Student: The target is a KTSC domain-containing protein from Pseudomonadota, possibly just one domain of it: MTVNIAMEAVNSSQIHSIGHDAATNTLAIRFKQRGEPAALYHYQNVTADDFAAFKGAESIGSHFGRCFKADTERFPFQRINEEKTEE

The starting binder is a nanobody, numbered sequentially rather than by an antibody scheme: QVQLVETGGGLVQPGGSLKLSCAASGSISSNYDVGWYRQAPGKQRELVATMAFFGSTLSEDSVKGRFTISRDNAKNTVYLQMNSLKPEDTAVYYCNAESITRPGRQYWGQGTQVTVSS

Backbone model:
């Protein structure tokens, strides 16, 4: 089940924007490639406290690597399919 | 555009091991999520394991602890190490690469047969 999550831009070489849905404990991360927004991922089991720590981190990219990237059993992830609709 | 070729399938006894390889015609390291899927006769294709472009992996519950996805970026090759094989693992195994910058752009190999039979 896909939820729409409002995104906030961040200052990071790897991450374009992040968002959180407290009702579903879902973290959204949009990554960068070559300075441009790229793939969107959702992480589960991310509480509001977890998100606040991430958003407030000295380095967003470093926090992602140490916390969410490192512990996929606690924070399962999913690539989000962003199909274009032109008709 | 990317072409994918799977090798390493075959007939193996229960409890045995196989290592599948997926050779890509172009660079897939930082531009693609990669994965392995399988399809048994009469069933829908199902996810086995994926590796995101940033390196994290995800595996189907029925293969956790037995199957390991990896990749060698210098060789443009993705691997699936399959241990403790069971008859229910019998299927055609497919390699997949999905672009991280072009939504919906995916490439599939032709598949390699894995048969686990006593």
């Amino acid at each position: 089940m896909t939820v729409n999550i409002a995104m906030e831009a961040v200052n990071s070489s790897q991450i374009h924007s992040i968002g959180h849905d407290a009702a579903t404990n879902t973290l959204a991360i949009r990554f960068k490639q070559r300075g441009e927004p790229a793939a969107l991922y959702h992480y589960q089991n991310v509480t509001a406290d977890d998100f606040a720590a991430f958003k407030g981190a000295e380095s967003i990219g470093s926090h992602f690597g140490r916390c969410f990237k490192a512990d996929t059993e606690r924070f399962p992830f999913q690539r989000i399919n962003e199909e274009k609709t032109e008709e | 555009q990317v072409q994918l070729v799977e090798t390493g399938g075959g007939l193996v006894q229960p409890g045995g091991s196989l290592k599948l390889s997926c050779a890509a015609s172009g660079s897939i390291s930082s531009n693609y999520d990669v994965g392995w899927y399988r399809q048994a006769p009469g069933k829908q294709r199902e996810l086995v394991a994926t590796m995101a472009f940033f390196g994290s992996t995800l595996s189907e519950d029925s293969v956790k602890g037995r199957f390991t996805i990896s990749r060698d970026n210098a060789k443009n090759t993705v691997y699936l190490q399959m241990n403790s094989l069971k008859p229910e693992d019998t299927a055609v195994y497919y390699c997949n690469a999905e672009s991280i910058t072009r939504p919906g752009r995916q490439y599939w190999g032709q598949g390699t047969q894995v048969t686990v039979s006593s």

How does it sit?

Tutor: Every structure and outcome here is a prediction, and none is measured. The binder's CDR2 lays A52, F53, F54, S56 and L58 over an aromatic patch formed by target F31, Y41, F64 and F77. Binder D33, in CDR1, and E98, in CDR3, form salt bridges with target R79, while the CDR3 backbone pairs with a target strand at A39.

Student: Does D33E leave the binder's affinity intact?

Tutor: No, predicted affinity drops. Aspartate hydrogen-bonds to target Y41 as well as pairing with R79. Glutamate keeps the charge but is a carbon longer, so it may fit poorly. The mutant cannot be placed reliably, which leaves that a guess.

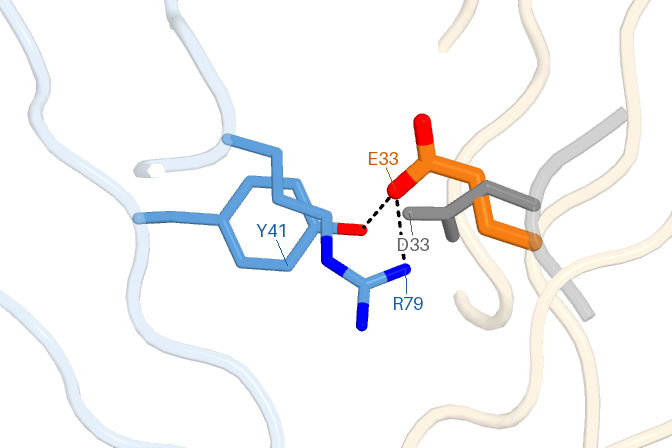
D33E beside target Y41 and R79, with the old side chain gray, the new one orange and target residues blue. Each close-up shows one of several predicted models, with close polar atoms joined by dashes; the text counts only contacts that most of the models share.

Student: Tell me whether the E98D mutant gains or loses affinity.

Tutor: Neither; computed affinity is about the same. The shorter acid stops resting against target R79 but keeps the salt bridge, suggesting that charge matters more than length here. The starting design remains the incumbent, the best so far and the basis for each new mutant.

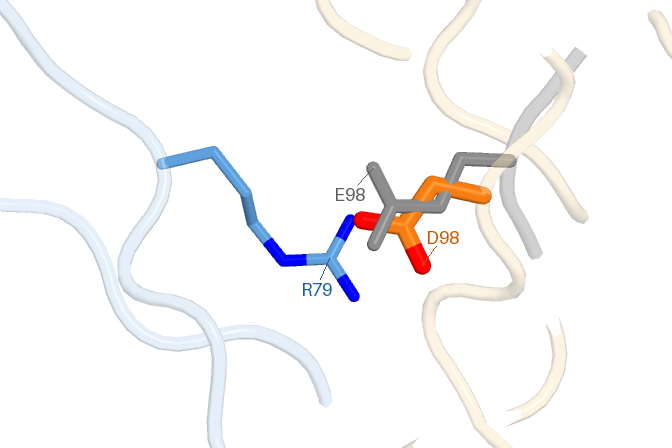
E98D beside target R79.

Student: Does binding survive A52G intact?

Tutor: No, it is predicted to weaken. Alanine's methyl group sits against target Y41 and F77. Glycine removes it and may loosen CDR2, though there is no trustworthy structure of this mutant to check.

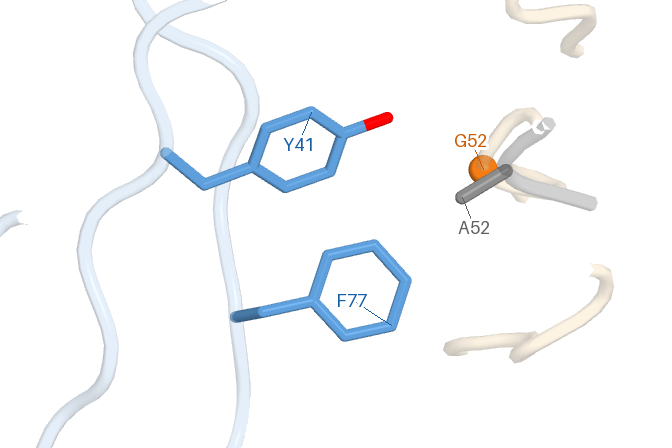
A52G beside target Y41 and F77.

Student: Give me a call on P103Y: keep, cut, or indifferent?

Tutor: Keep; modelled binding improves. The CDR3 proline only grazes target E82, whereas tyrosine lies along loop residues E82, E83 and K84. Binder T101 gains a backbone hydrogen bond to target R79, and binder R102 settles against target R30 despite their like charges. Some contacts with target Q33 and Y41 go, but the broad ring's new surface probably outweighs them. This becomes the incumbent.

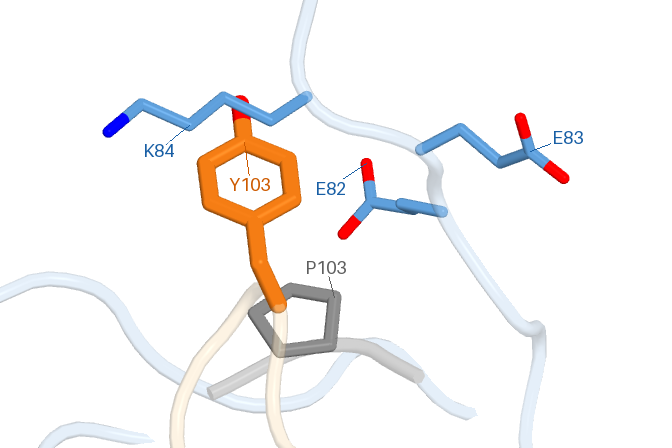
P103Y beside target E82, E83 and K84.

Student: After D33I, does the binder hold the target more or less avidly?

Tutor: Far less avidly, by prediction. Isoleucine can supply neither the hydrogen bond to target Y41 nor the salt bridge to R79. That is a plausible cause, although no dependable bound arrangement emerges.

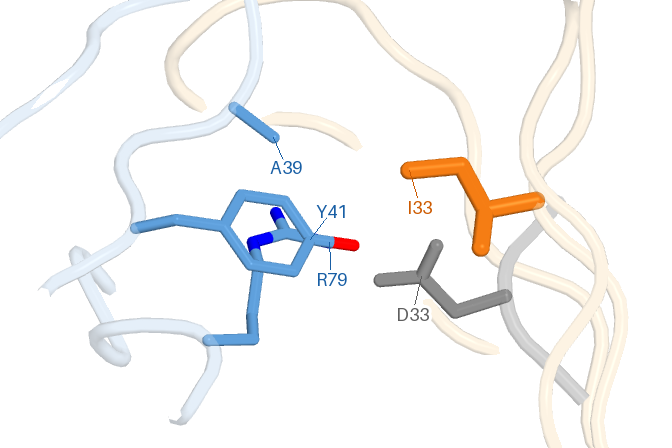
D33I beside target A39, Y41 and R79.

Student: What's the binding outcome of I100Y?

Tutor: A predicted reduction. This CDR3 isoleucine leans on target Q33 and pairs backbone to backbone with A39. Tyrosine keeps both, adds packing on target A38 and A39, and hydrogen-bonds to the K32 backbone. However, binder N31 loses its hydrogen bond to target Q33, so the ring may disturb its neighbours. Extra contacts need not make a better design.

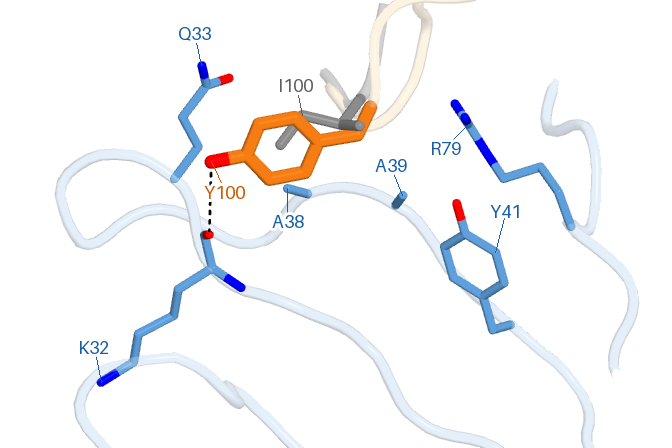
I100Y beside target K32, Q33, A38 and A39.

Student: Does I100V leave affinity intact?

Tutor: Yes, expected affinity is intact. Valine preserves the contacts with target Q33 and A39, probably because it branches near the backbone as isoleucine does. A salt bridge from binder K64 to target E73 disappears without evident cost. The incumbent keeps isoleucine.

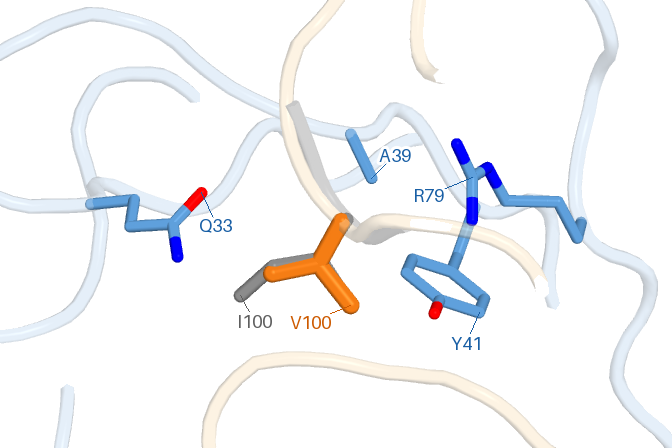
I100V beside target Q33, A39, Y41 and R79.

Student: Does the S56Q mutant gain or lose affinity?

Tutor: It loses predicted affinity. In the incumbent, this CDR2 serine hydrogen-bonds to the backbone of target K69 and touches F77. Glutamine does both and also reaches target F68 and T72. The contacts don't explain the loss, though pinning down a long, flexible side chain may carry a cost.

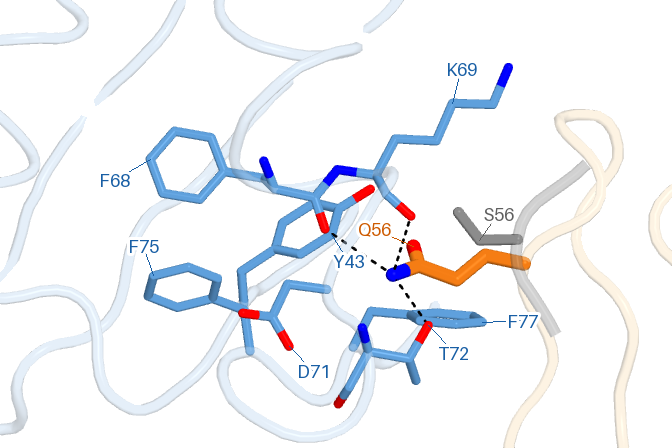
S56Q beside target F68, K69, T72 and F77.

Student: Does binding survive R102N intact?

Tutor: No, modelled binding weakens. Although close to the positive target R30, this CDR3 arginine lies against R30 and A38 and forms a salt bridge with target E82. Asparagine makes no lasting contact, and neighbouring binder T101 and Y103 lose contacts too. Arginine's reach and charge seem worth the repulsion.

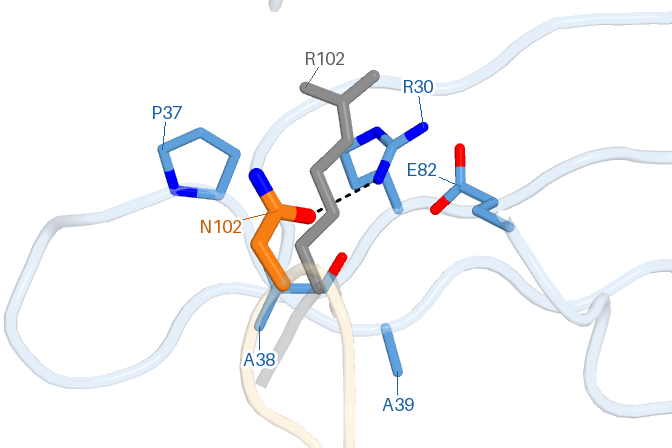
R102N beside target R30, A38 and E82.

Student: Your call on D33T: keep, cut, or indifferent?

Tutor: Cut; computed binding worsens. Threonine retains the hydrogen bond to target Y41 but gives up the salt bridge with R79. Taken with glutamate and isoleucine, this suggests that the position needs both a negative charge and a short reach.

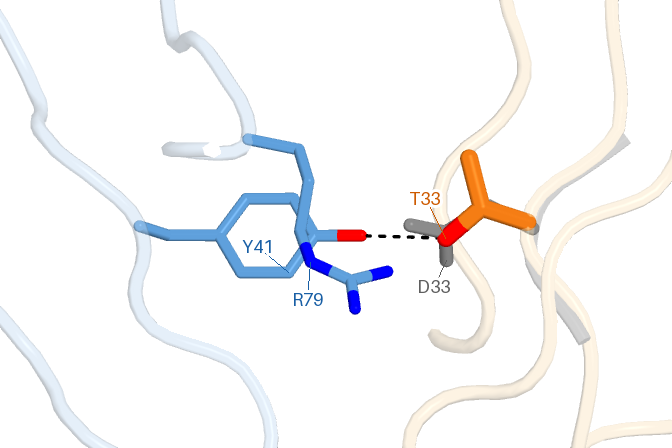
D33T beside target Y41 and R79.

Student: After F53V, does the nanobody bind more or less avidly?

Tutor: Less avidly, the prediction suggests. Phenylalanine nestles against target F31 and Y41, whereas valine makes only a backbone hydrogen bond to K69. Next door, binder F54 loses its hold on target F64 and K69, so the ring at 53 may also help position CDR2.

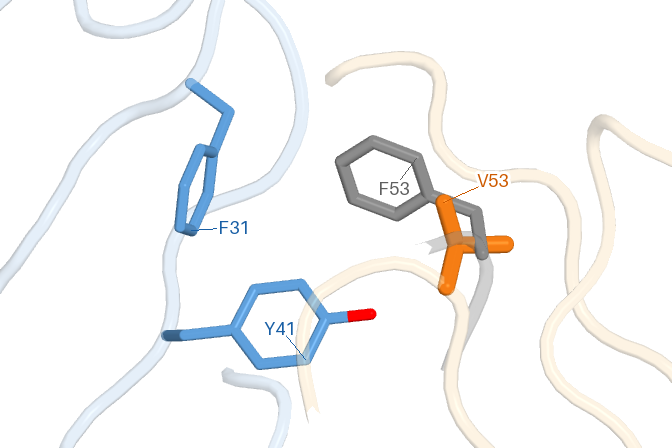
F53V beside target F31 and Y41.

Student: What's the binding outcome of S99T?

Tutor: A predicted improvement. Either residue makes the same backbone hydrogen bond to target R79, and binder K64 loses its salt bridge to target E73, so the contacts offer no explanation. Threonine's branching might steady an extended CDR3 backbone. The incumbent now carries P103Y and S99T.

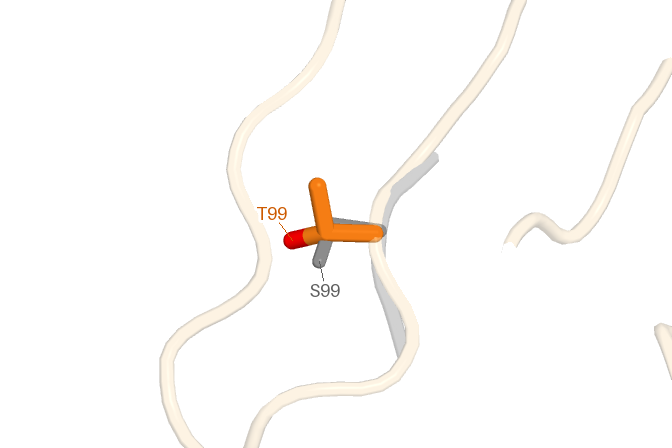
S99T, with no target residue near enough to be drawn.

Student: Does R102Y leave affinity intact?

Tutor: No, computed affinity drops. Tyrosine still rests on target R30 but loses the A38 contact and the E82 salt bridge. Binder T101 also loses its backbone bond to target R79. Bulk apparently cannot stand in for arginine.

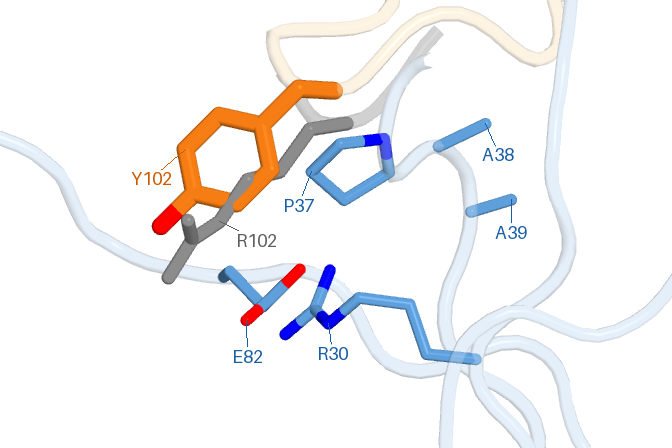
R102Y beside target R30, A38 and E82.

Student: Tell me whether I100L gains or loses affinity.

Tutor: It loses affinity in the prediction. Leucine keeps the backbone pairing with target A39 but no longer presses against Q33. It is the same size as isoleucine and branches farther out, so, given the valine result, shape looks decisive.

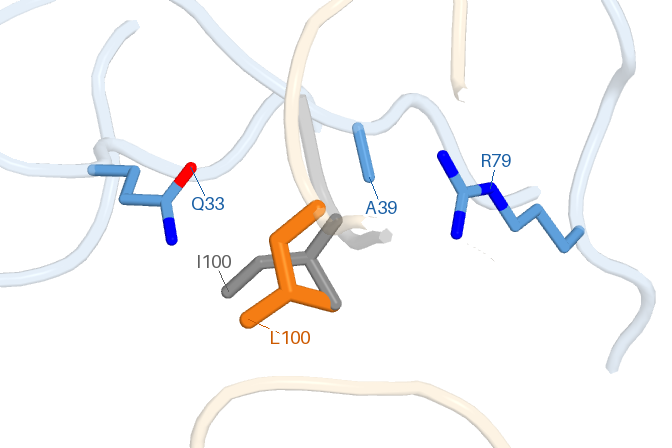
I100L beside target Q33, A39 and R79.

Student: With S99T now in place, does binding survive R102N intact?

Tutor: No, it is predicted to weaken sharply. This time asparagine hydrogen-bonds to target R30 and the A38 backbone, and touches A38. Yet the salt bridge with target E82 is gone, and binder Y103 slips off E82 as well. Every replacement tried at 102 lacks that bridge, making it a likely common cause.

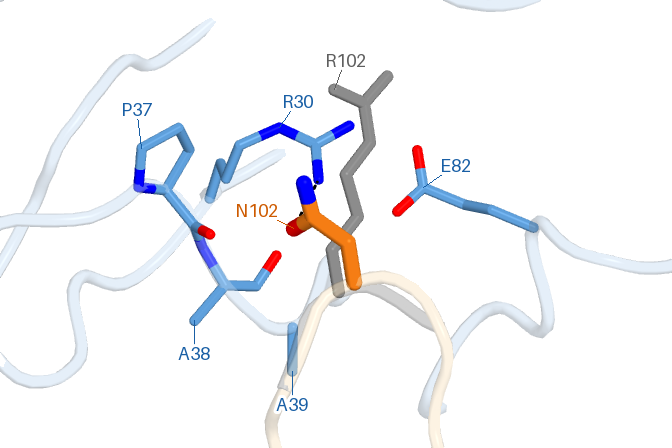
R102N beside target R30, P37, A38 and E82.

Student: Give me a call on F54Y: keep, cut, or indifferent?

Tutor: Keep; predicted binding improves. The ring stays among target F31, Y41, F64 and K69, and the backbone bond to K69 holds. The added hydroxyl hydrogen-bonds to target Y43, which probably accounts for the gain, even though binder S56 comes away from target F77. This mutation joins the incumbent.

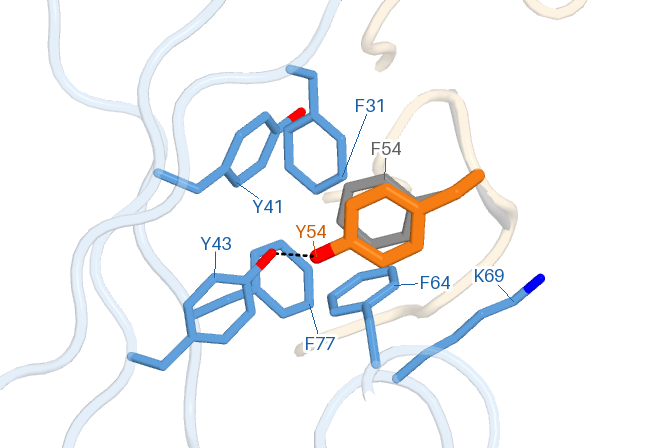
F54Y beside target F31, Y41, Y43, F64 and K69.

Student: After A52G on this incumbent, does it bind more or less avidly?

Tutor: Far less avidly, as modelled. Alanine fits against target Y41 and F77, while glycine hardly reaches either. Losing the methyl probably leaves a gap between the surfaces, consistent with the earlier A52G mutant.

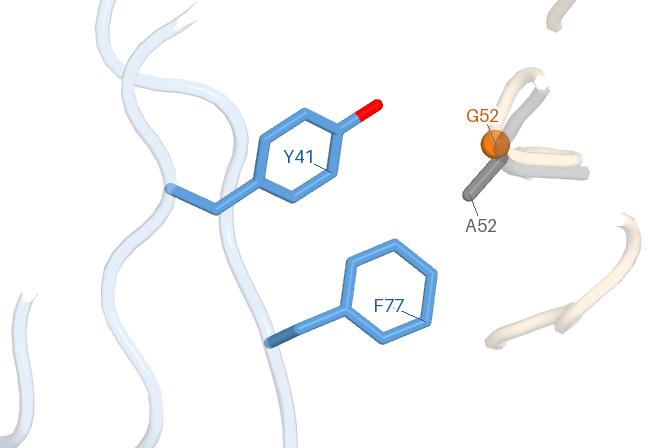
A52G beside target Y41 and F77.

Student: What's the binding outcome of Y54Q?

Tutor: A large predicted reduction. Glutamine keeps the hydrogen bond to target Y43 and the contacts with F64 and K69, but loses those with F31 and Y41. The polar bond seems useful as an addition to aromatic packing, and a poor substitute for it.

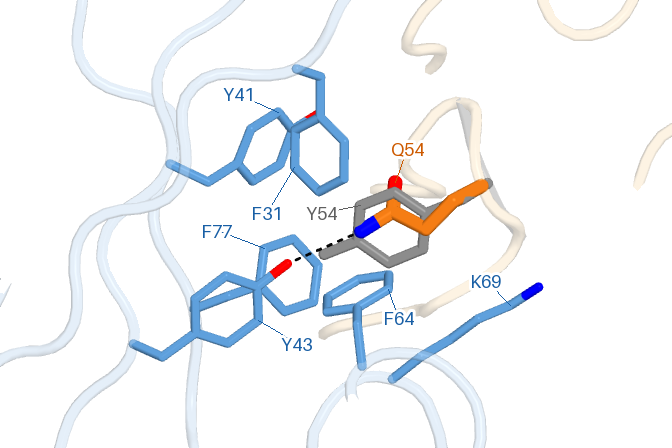
Y54Q beside target F31, Y41, Y43, F64 and K69.

Student: Does G104D leave affinity intact?

Tutor: No, predicted affinity falls steeply. This CDR3 glycine only brushes target R79. Aspartate forms a salt bridge with it, but binder T101 loses its backbone bond to that same arginine. Perhaps the new acid disrupts the arrangement around R79, or the loop needs glycine's freedom to bend.

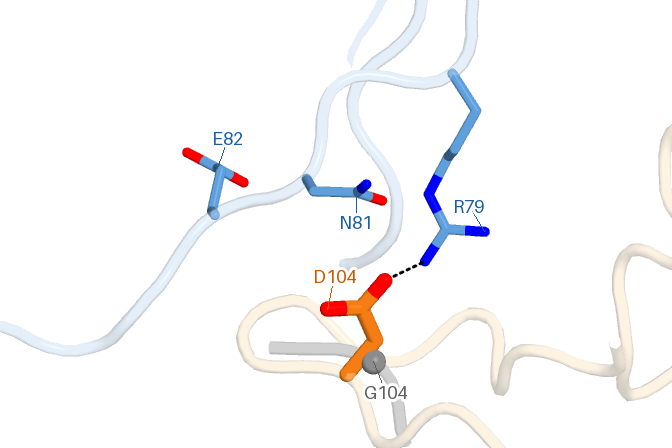
G104D beside target R79, N81 and E82.

Student: Which design is best overall?

Tutor: The one carrying F54Y, S99T and P103Y. It is predicted to bind far better than the start, with a confidently modelled interface: QVQLVETGGGLVQPGGSLKLSCAASGSISSNYDVGWYRQAPGKQRELVATMAFYGSTLSEDSVKGRFTISRDNAKNTVYLQMNSLKPEDTAVYYCNAETITRYGRQYWGQGTQVTVSS

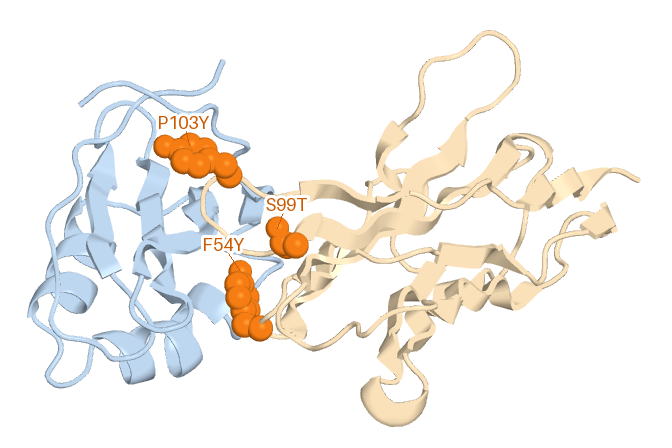
The whole final complex, with the target pale blue, the binder pale orange and the side chains changed by F54Y, S99T and P103Y as orange spheres.

Student: So what does this target want from a binder?

Tutor: The predictions favor a CDR2 that closely covers the target's aromatic patch: alanine's methyl at 52, rings at 53 and 54, and a hydroxyl on the latter to reach target Y43. Around target R79, they favor aspartate at binder 33 and an acid of either length at 98. Further along CDR3, they prefer threonine at 99, isoleucine or valine at 100, arginine at 102 to pair with target E82, and tyrosine at 103 to cover the target loop from E82 to K84.

They argue against trimming CDR2's packing side chains, lengthening binder S56 to glutamine, putting leucine or tyrosine at 100, giving up the charges at 33 and 102, or replacing binder G104 with aspartate. A new hydrogen bond or salt bridge appears to help only when the surrounding fit survives.